# Design review: a minibinder against acylphosphatase

The binder covers a patch of acylphosphatase made mostly of loops, bordered by strands and a helix. One loop offers a glutamine, a glycine and a phenylalanine, another presents a methionine, and charged side chains lie nearby.

Target sequence: FVKTPPWRDAFCMETNDSKNRFTMSTARLHSVDYEIFGDVQGVFFRKYTEEQGRKLGVVGWVKNTPKGTVVGQVQGSPEKVAIMKNWLRNVGSPMSQIDEARFSNEKEVPSLEFTNF

The starting design is a helical minibinder of 93 residues that faces this patch with helices 3 and 5.

Starting sequence: LDLERLISLRDPAEIRRYALAMIDEMVRAARAGDEAEFARLVKIQQAYSRKVPAAQYAGFIELLVERRDRFPERYHEFVDVRYRKIQERLAAL

Co-folded model of the target and the binder:
């Protein structure tokens, strides 16, 4: 079940460096997967992650894993994704203790795969 | 309530009394919506878990689990995760 973003024309990906950069130089979209290690479950980490995602204007999802980590995806402009990665690594929820943040599958995507966080 | 006091006690009865006072304050803060005080107590608990043997920390968690239903429902995951994590630590010894 895939949510279709309403933003398509405003967020078309620029995929080349040709003379048509201005017509194709719409906002780039990045996607990154994350896994957060530490004391990160049962500390409202998901609630605060969703709130931070909405504040920044990124989309994605967050969930607890059986092994005690928090995982998810973040998508948005490269700048906003970078800010979100820093928050996931260095801030988190007030009660959390983040030992490590692992990011993977970092790539450009042609469109957002989610509508919100 | 502070970490230095909690880790300095040697008498099991005194440790138990202090742990219960800390858990009672966690319950009070959770019920009052006092997120700052609850977070402060959680940070103490996190440090305690690193500074004492797993068996001693497991004793604290048992007291916490016994009082699970005194917490508002939204805090039940907090208790359950602590229980799961200490059980995993003990199994790895």
């Amino acid at each position: 079940f895939v949510k279709t973003p309403p933003w398509r024309d405003a967020f078309c990906m620029e995929t080349n460096d040709s003379k048509n950069r201005f017509t194709m130089s719409t906002a780039r979209l990045h996607s990154v997967d994350y896994e957060i290690f530490g004391d990160v479950q049962g500390v409202f980490f998901r609630k605060y992650t969703e709130e931070q995602g909405r504040k920044l204007g990124v989309v994605g999802w967050v969930k607890n894993t059986p092994k005690g980590t928090v995982v998810g995806q973040v998508q948005g402009s490269p700048e906003k994704v970078a800010i979100m990665k820093n928050w996931l690594r260095n801030v988190g929820s007030p009660m959390s203790q983040i030992d490590e943040a692992r990011f993977s599958n970092e790539k450009e995507v042609p469109s957002l795969e989610f509508t919100n966080f | 309530l502070d970490l230095e006091r909690l880790i300095s006690l040697r008498d099991p009865a005194e440790i138990r009394r202090y742990a219960l006072a800390m858990i009672d304050e966690m319950v009070r803060a959770a019920r009052a919506g006092d997120e700052a005080e609850f977070a402060r107590l959680v940070k103490i608990q996190q440090a305690y878990s690193r500074k004492v043997p797993a068996a001693q920390y497991a004793g604290f968690i048992e007291l916490l689990v016994e009082r699970r239903d005194r917490f508002p429902e939204r805090y039940h995951e907090f208790v359950d995760v602590r229980y799961r994590k200490i059980q995993e630590r003990l199994a790895a010894l």

All structures and binding changes here are computed, and none has been checked by experiment. Each mutant is built on the template, meaning the best design up to that point, and compared with it.

## E35R

Binder E35, on helix 3, forms a salt bridge with target K47 and a hydrogen bond with target Y48. With E35R in place, the binder is predicted to underperform the template. The mutant has no reliably modelled binding position, but a positive charge facing target K47 would plausibly turn attraction into repulsion.

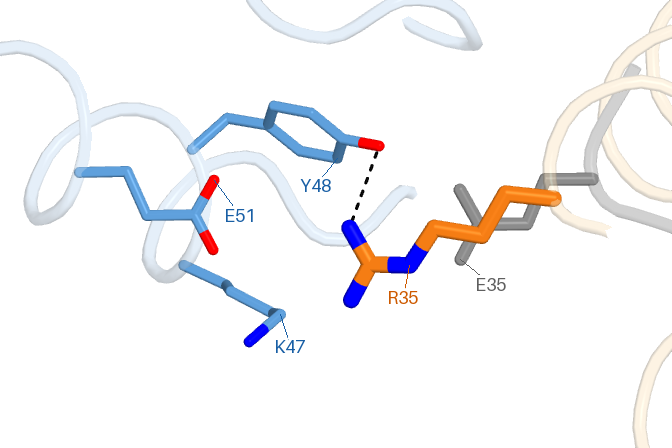
E35R is shown near target K47, Y48 and E51, with the old side chain gray, the new one orange and target residues blue. Each close-up shows one of several predicted models, with close polar atoms joined by dashes; the discussion ignores those that don't recur across predictions.

## V81S

Binder V81, on helix 5, rests against target Q41 and G42. Judged against the template, V81S confers diminished predicted binding. Serine only grazes those residues, and binder Q46 and R82 lose their polar links to target D39. The nonpolar bulk of valine probably helps seat the helix on this loop.

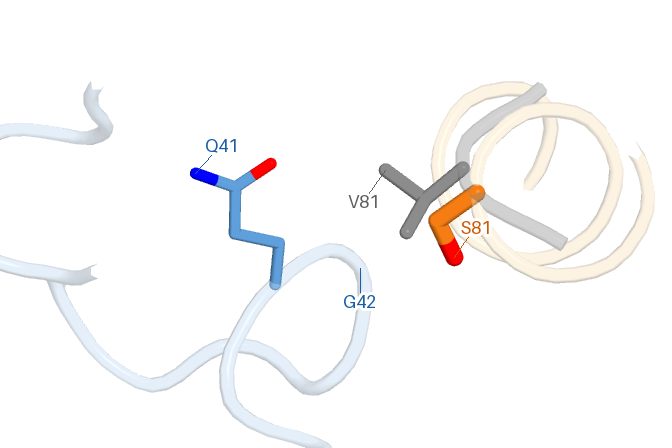
V81S is shown beside target Q41 and G42.

## R74M/E77I/V81L

On binder helix 5, R74 brushes target F44 and V81 covers target Q41 and G42. Binder E77 lies against target G42, pairs with target R46 and hydrogen-bonds to target N64. When you put R74M/E77I/V81L into the binder, predicted affinity falls sharply. The new contacts are uncertain. Isoleucine cannot make glutamate's polar bonds and leucine may crowd the loop, but the effects cannot be separated.

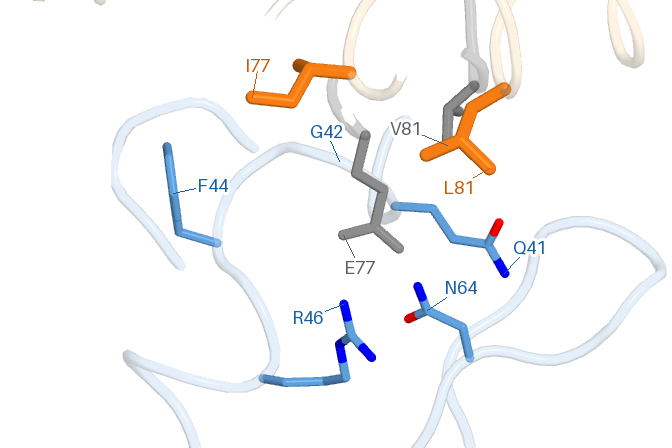
E77I and V81L are overlaid on the template's pose, with target Q41, G42, F44, R46 and N64.

## E77V/V81H

Binder E77 and V81 both touch target G42, and the glutamate also reaches target R46 and N64. With E77V/V81H, the modelled association seems to deteriorate severely, and no dependable binding geometry emerges. Removing the acid while pushing a polar ring toward the loop backbone is a possible explanation.

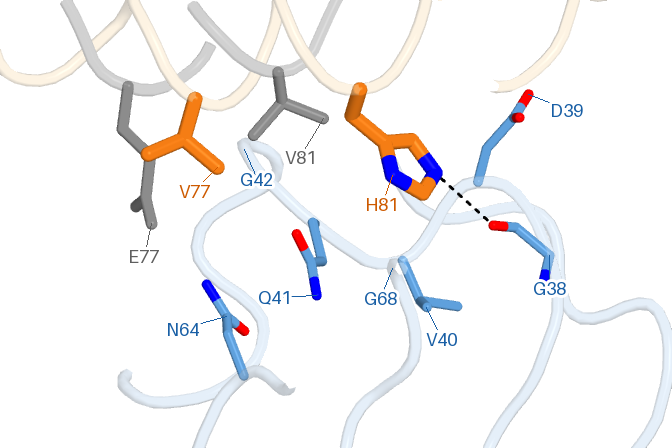
E77V and V81H are shown with target residues including D39, Q41, G42 and N64.

## F38H/V81H/R82K

Binder F38 leans on target M95, binder V81 meets target Q41 and G42, and binder R82 forms a salt bridge with target D39. With F38H/V81H/R82K in place, the binder is predicted to fall far short of the template, which remains the starting design. The mutant cannot be placed with confidence. The histidines may be too polar for these packing sites, and lysine keeps arginine's charge without its hydrogen-bonding geometry.

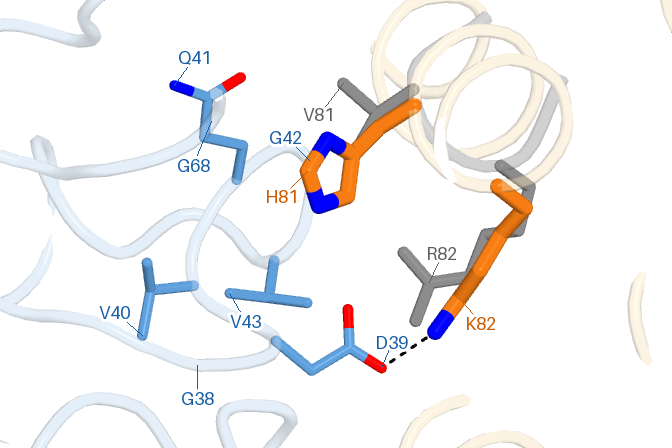
V81H and R82K are shown with target residues G38 through V43 and G68.

## Q46Y

Binder Q46, on helix 3, lies against target D39 and hydrogen-bonds to it and to the backbone of target M95. Judged against the template, Q46Y confers greatly improved predicted binding, and this mutant becomes the template.

Tyrosine keeps the backbone bond and packs against target D39 and Q97, giving up the hydrogen bond to the aspartate. Binder F78 now reaches target M95, while binder R50 loses its bond to target Q97. The broad aromatic ring likely fills this space better than glutamine while still offering a polar tip.

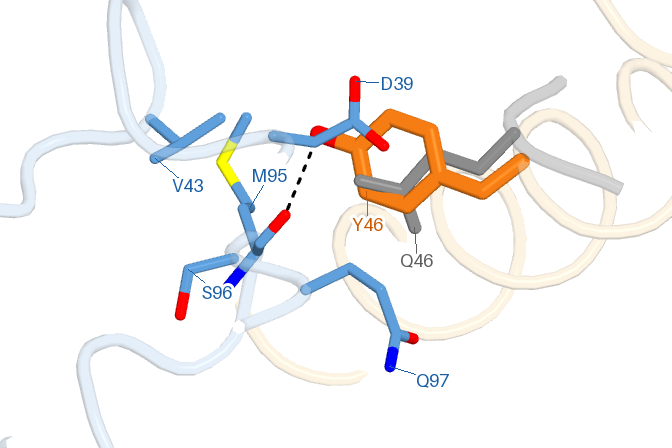
Q46Y is shown among target D39, V43, M95, S96 and Q97.

## R82L/K85S

Binder R82 and K85 both form salt bridges with target D39, and they hydrogen-bond to the target backbone at Q41 and G38, respectively. When you put R82L/K85S into the binder, computed affinity drops steeply. No trustworthy complex results. Neither replacement is charged, so the likely cost is leaving target D39 without these positive partners.

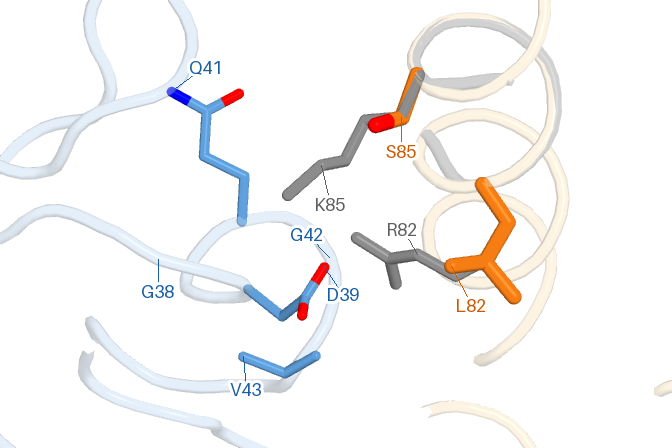
R82L and K85S are overlaid on the template's pose, with target G38, D39, Q41, G42 and V43.

## L1M/V52K/V65E

Binder L1 and V52 lie in loops and V65 on helix 4, all without consistent target contact. With L1M/V52K/V65E, the modelled association seems to improve, and all three swaps join the template. The new side chains also stay off the interface, although binder Y46 gains contact with target S96. The effect may be indirect, and the contacts do not reveal which swap matters.

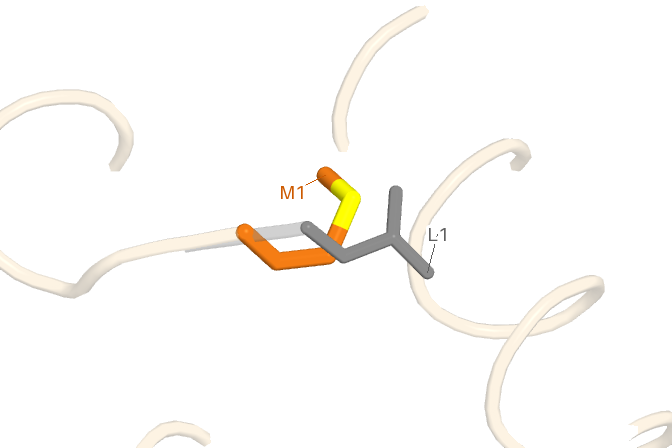
L1M is shown, with no target residue near enough to draw.

## Y46N/R74E/K85H

Binder Y46 lies against target D39, S96 and Q97 and bonds to the backbone of target M95. Binder R74 skims target F44, and binder K85 engages target G38 and D39. With Y46N/R74E/K85H in place, the binder is expected to underperform the template by a wide margin. Its placement is unresolved. Losing the aromatic ring and trading lysine for a mostly neutral histidine could both contribute.

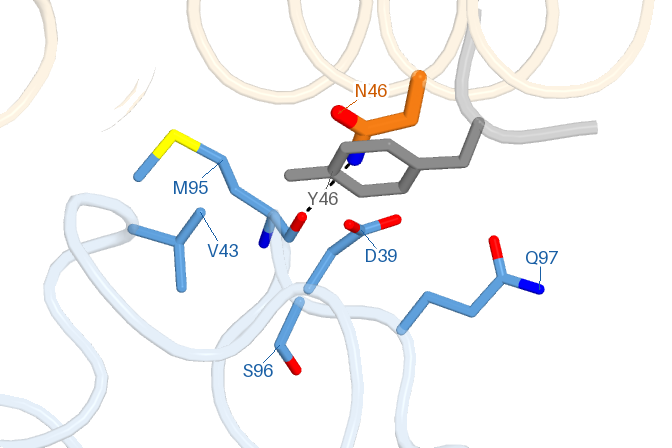
Y46N is shown among target D39, V43, M95, S96 and Q97.

## A58R/H76R

Neither binder A58, on helix 4, nor binder H76, on helix 5, keeps contact with the target. Judged against the template, A58R/H76R confers weaker predicted binding. The arginines find no lasting partner on the target, while binder Y46 loses target S96 and binder R82 loses its bond to the backbone of target Q41. This suggests a small shift in seating, whose cause is unclear.

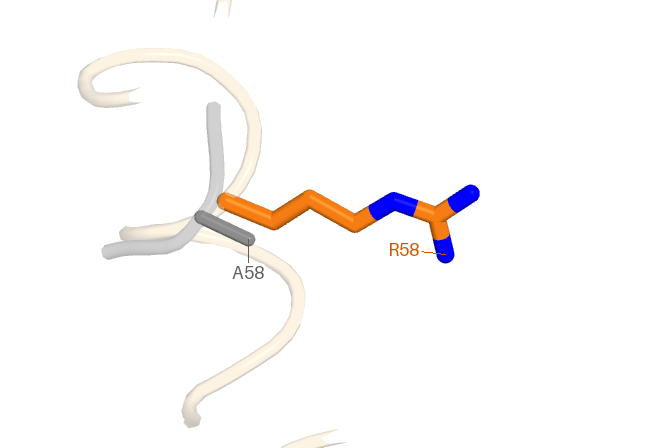
A58R is shown, with no target residue in drawing range.

## V42F

Binder V42, on helix 3, makes only glancing contact with target M95 in this template. When you put V42F into the binder, predicted affinity falls.

Phenylalanine does pack against the methionine, and binder E35, E77 and V81 regain contacts with target K47, N64 and G42, respectively. However, binder A39 leaves target P94, and binder K43 and Y46 lose their bonds to the target backbone at S96 and M95. The larger ring probably props helix 3 away from this loop.

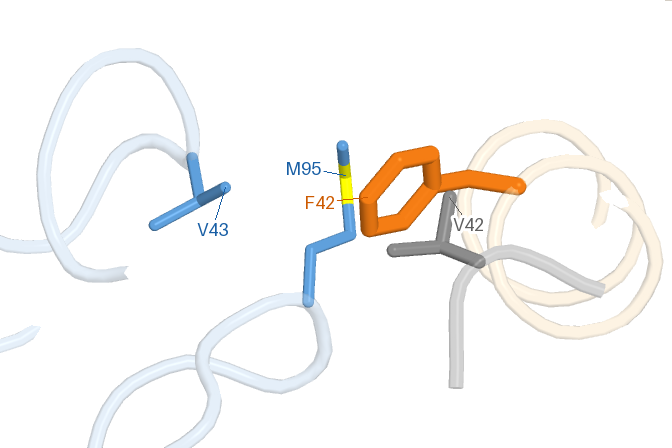
V42F is shown beside target V43 and M95.

## R10E/G59A/Q87G

Binder R10 is in a loop, G59 on helix 4 and Q87 on helix 5, and none has a regular partner on the target. With R10E/G59A/Q87G in place, the binder is predicted to match the template, so the swaps are not kept. The replacements also stay out of the interface, which likely explains the tolerance.

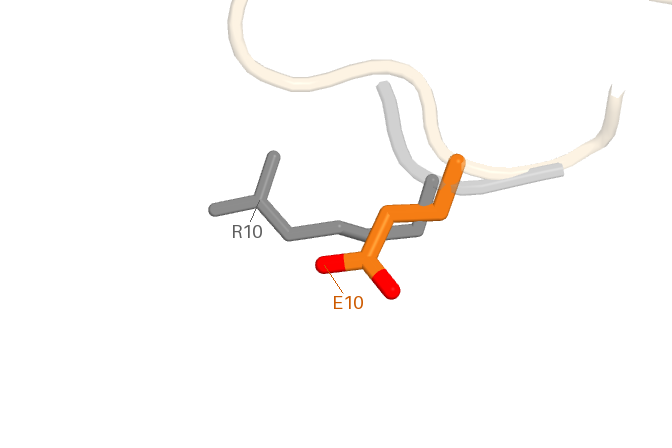
R10E is shown, with no target residue close enough to include.

## K43R/Y46H

Binder K43 hydrogen-bonds to the backbone of target S96, and binder Y46 spans target D39 and M95 through Q97. Judged against the template, K43R/Y46H confers much diminished predicted binding.

Arginine bonds to the backbone of target P94 instead. Histidine keeps the backbone bond to target M95 and adds a hydrogen bond to target D39, but no longer packs against target S96. Binder R82 loses its links to target D39 and Q41, and binder Y75 leaves target M95. Either swap may be disturbing the fit of both helices.

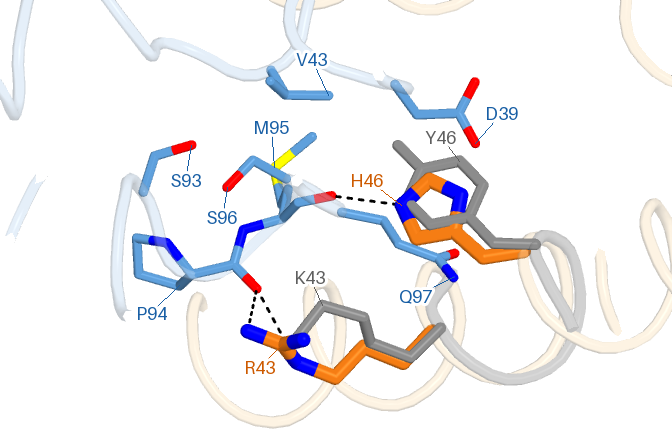
K43R and Y46H are shown with target D39, V43 and S93 through Q97.

## A39S/K43R/E77Q

Binder A39 sits against target P94 and M95, binder K43 bonds to the backbone of target S96, and binder E77 meets target G42 and R46. With A39S/K43R/E77Q, the computed association seems to deteriorate greatly.

Serine packs only against target P94, while arginine bonds to the target backbone at P94 and S96. Glutamine stays on target G42 without the salt bridge to target R46, and binder Y46 loses target S96. The lost charge pair and looser packing are plausible causes. K43R is also suspect, but is never tested alone.

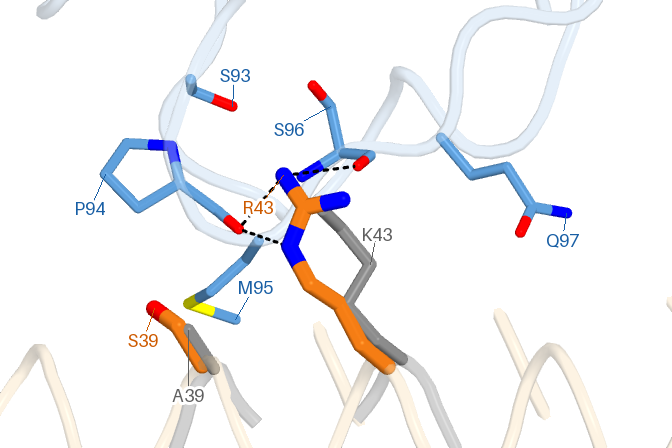
A39S and K43R are shown along target S93 through Q97.

## A13E/F71L

Binder A13, on helix 2, and binder F71, in a loop, make no sustained target contact. When you put A13E/F71L into the binder, predicted affinity rises, and both swaps enter the template. Neither new residue engages the target. Binder Y46 gains packing against target M95, while binder R84 loses its hydrogen bond to target Q41. These indirect changes do not clearly explain the gain.

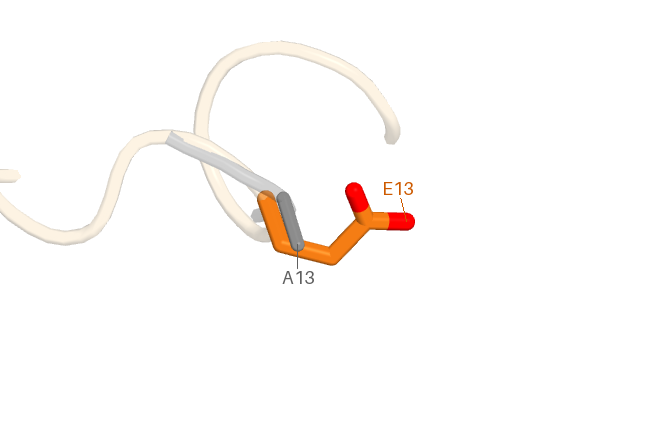
A13E is shown, with no target residue near enough to appear.

## R74I

Binder R74, on helix 5, lightly brushes target F44. With R74I in place, the binder is predicted to perform about as well as the template, which is left unchanged. Isoleucine makes similarly faint contact, and binder V42 loses its packing against target M95. This position seems too peripheral for the change in charge to matter much.

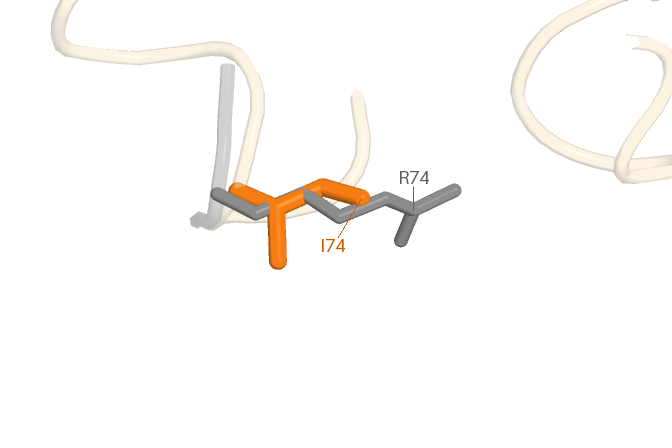
R74I is shown without any target residue close enough to draw.

## The resulting design

The best design carries L1M/A13E/Q46Y/V52K/V65E/F71L. It is predicted to bind far better than the starting design, and its interface is modelled with confidence.

Final sequence: MDLERLISLRDPEEIRRYALAMIDEMVRAARAGDEAEFARLVKIQYAYSRKKPAAQYAGFIELLEERRDRLPERYHEFVDVRYRKIQERLAAL

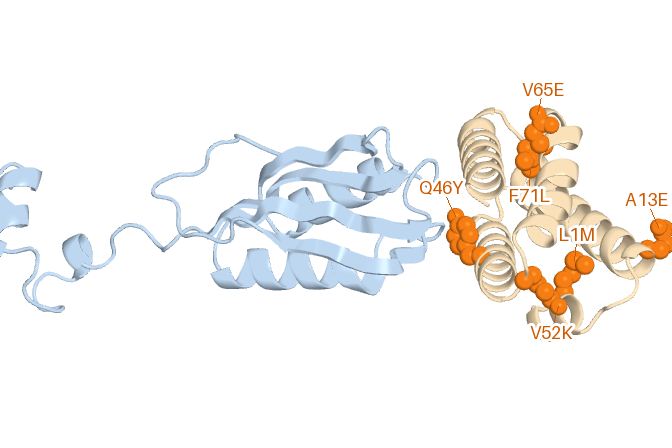
The final complex is shown with the target pale blue, the binder pale orange and side chains that differ from the start as orange spheres.

## What this target wants

The predictions favor a binder that surrounds target M95 with nonpolar surface and target D39 with positive charge. Binder F38, V42, Y75 and F78 enclose the methionine, with binder A39 against neighboring target P94. Binder R50, R82 and K85 pair with the aspartate. Tyrosine at binder position 46 joins the two sites and is the only swap that improves predicted binding when tested alone. Binder K43, Y46, R82 and K85 also hydrogen-bond to the target backbone, so these positions call for long side chains with donor groups.

At binder positions 42 and 81, the predictions favor valine: phenylalanine seems too bulky at the first, and serine too small or polar at the second. They also favor keeping binder E35 and, less certainly, E77, although neither retains its salt bridge in the final model.

The changes to avoid are charge reversal at binder position 35 and added bulk that breaks bonds to the target backbone. Evidence from combined swaps also argues against shrinking binder Y46 or removing the positive charges around target D39. Swaps away from the interface can move predicted binding either way, so they need checking case by case.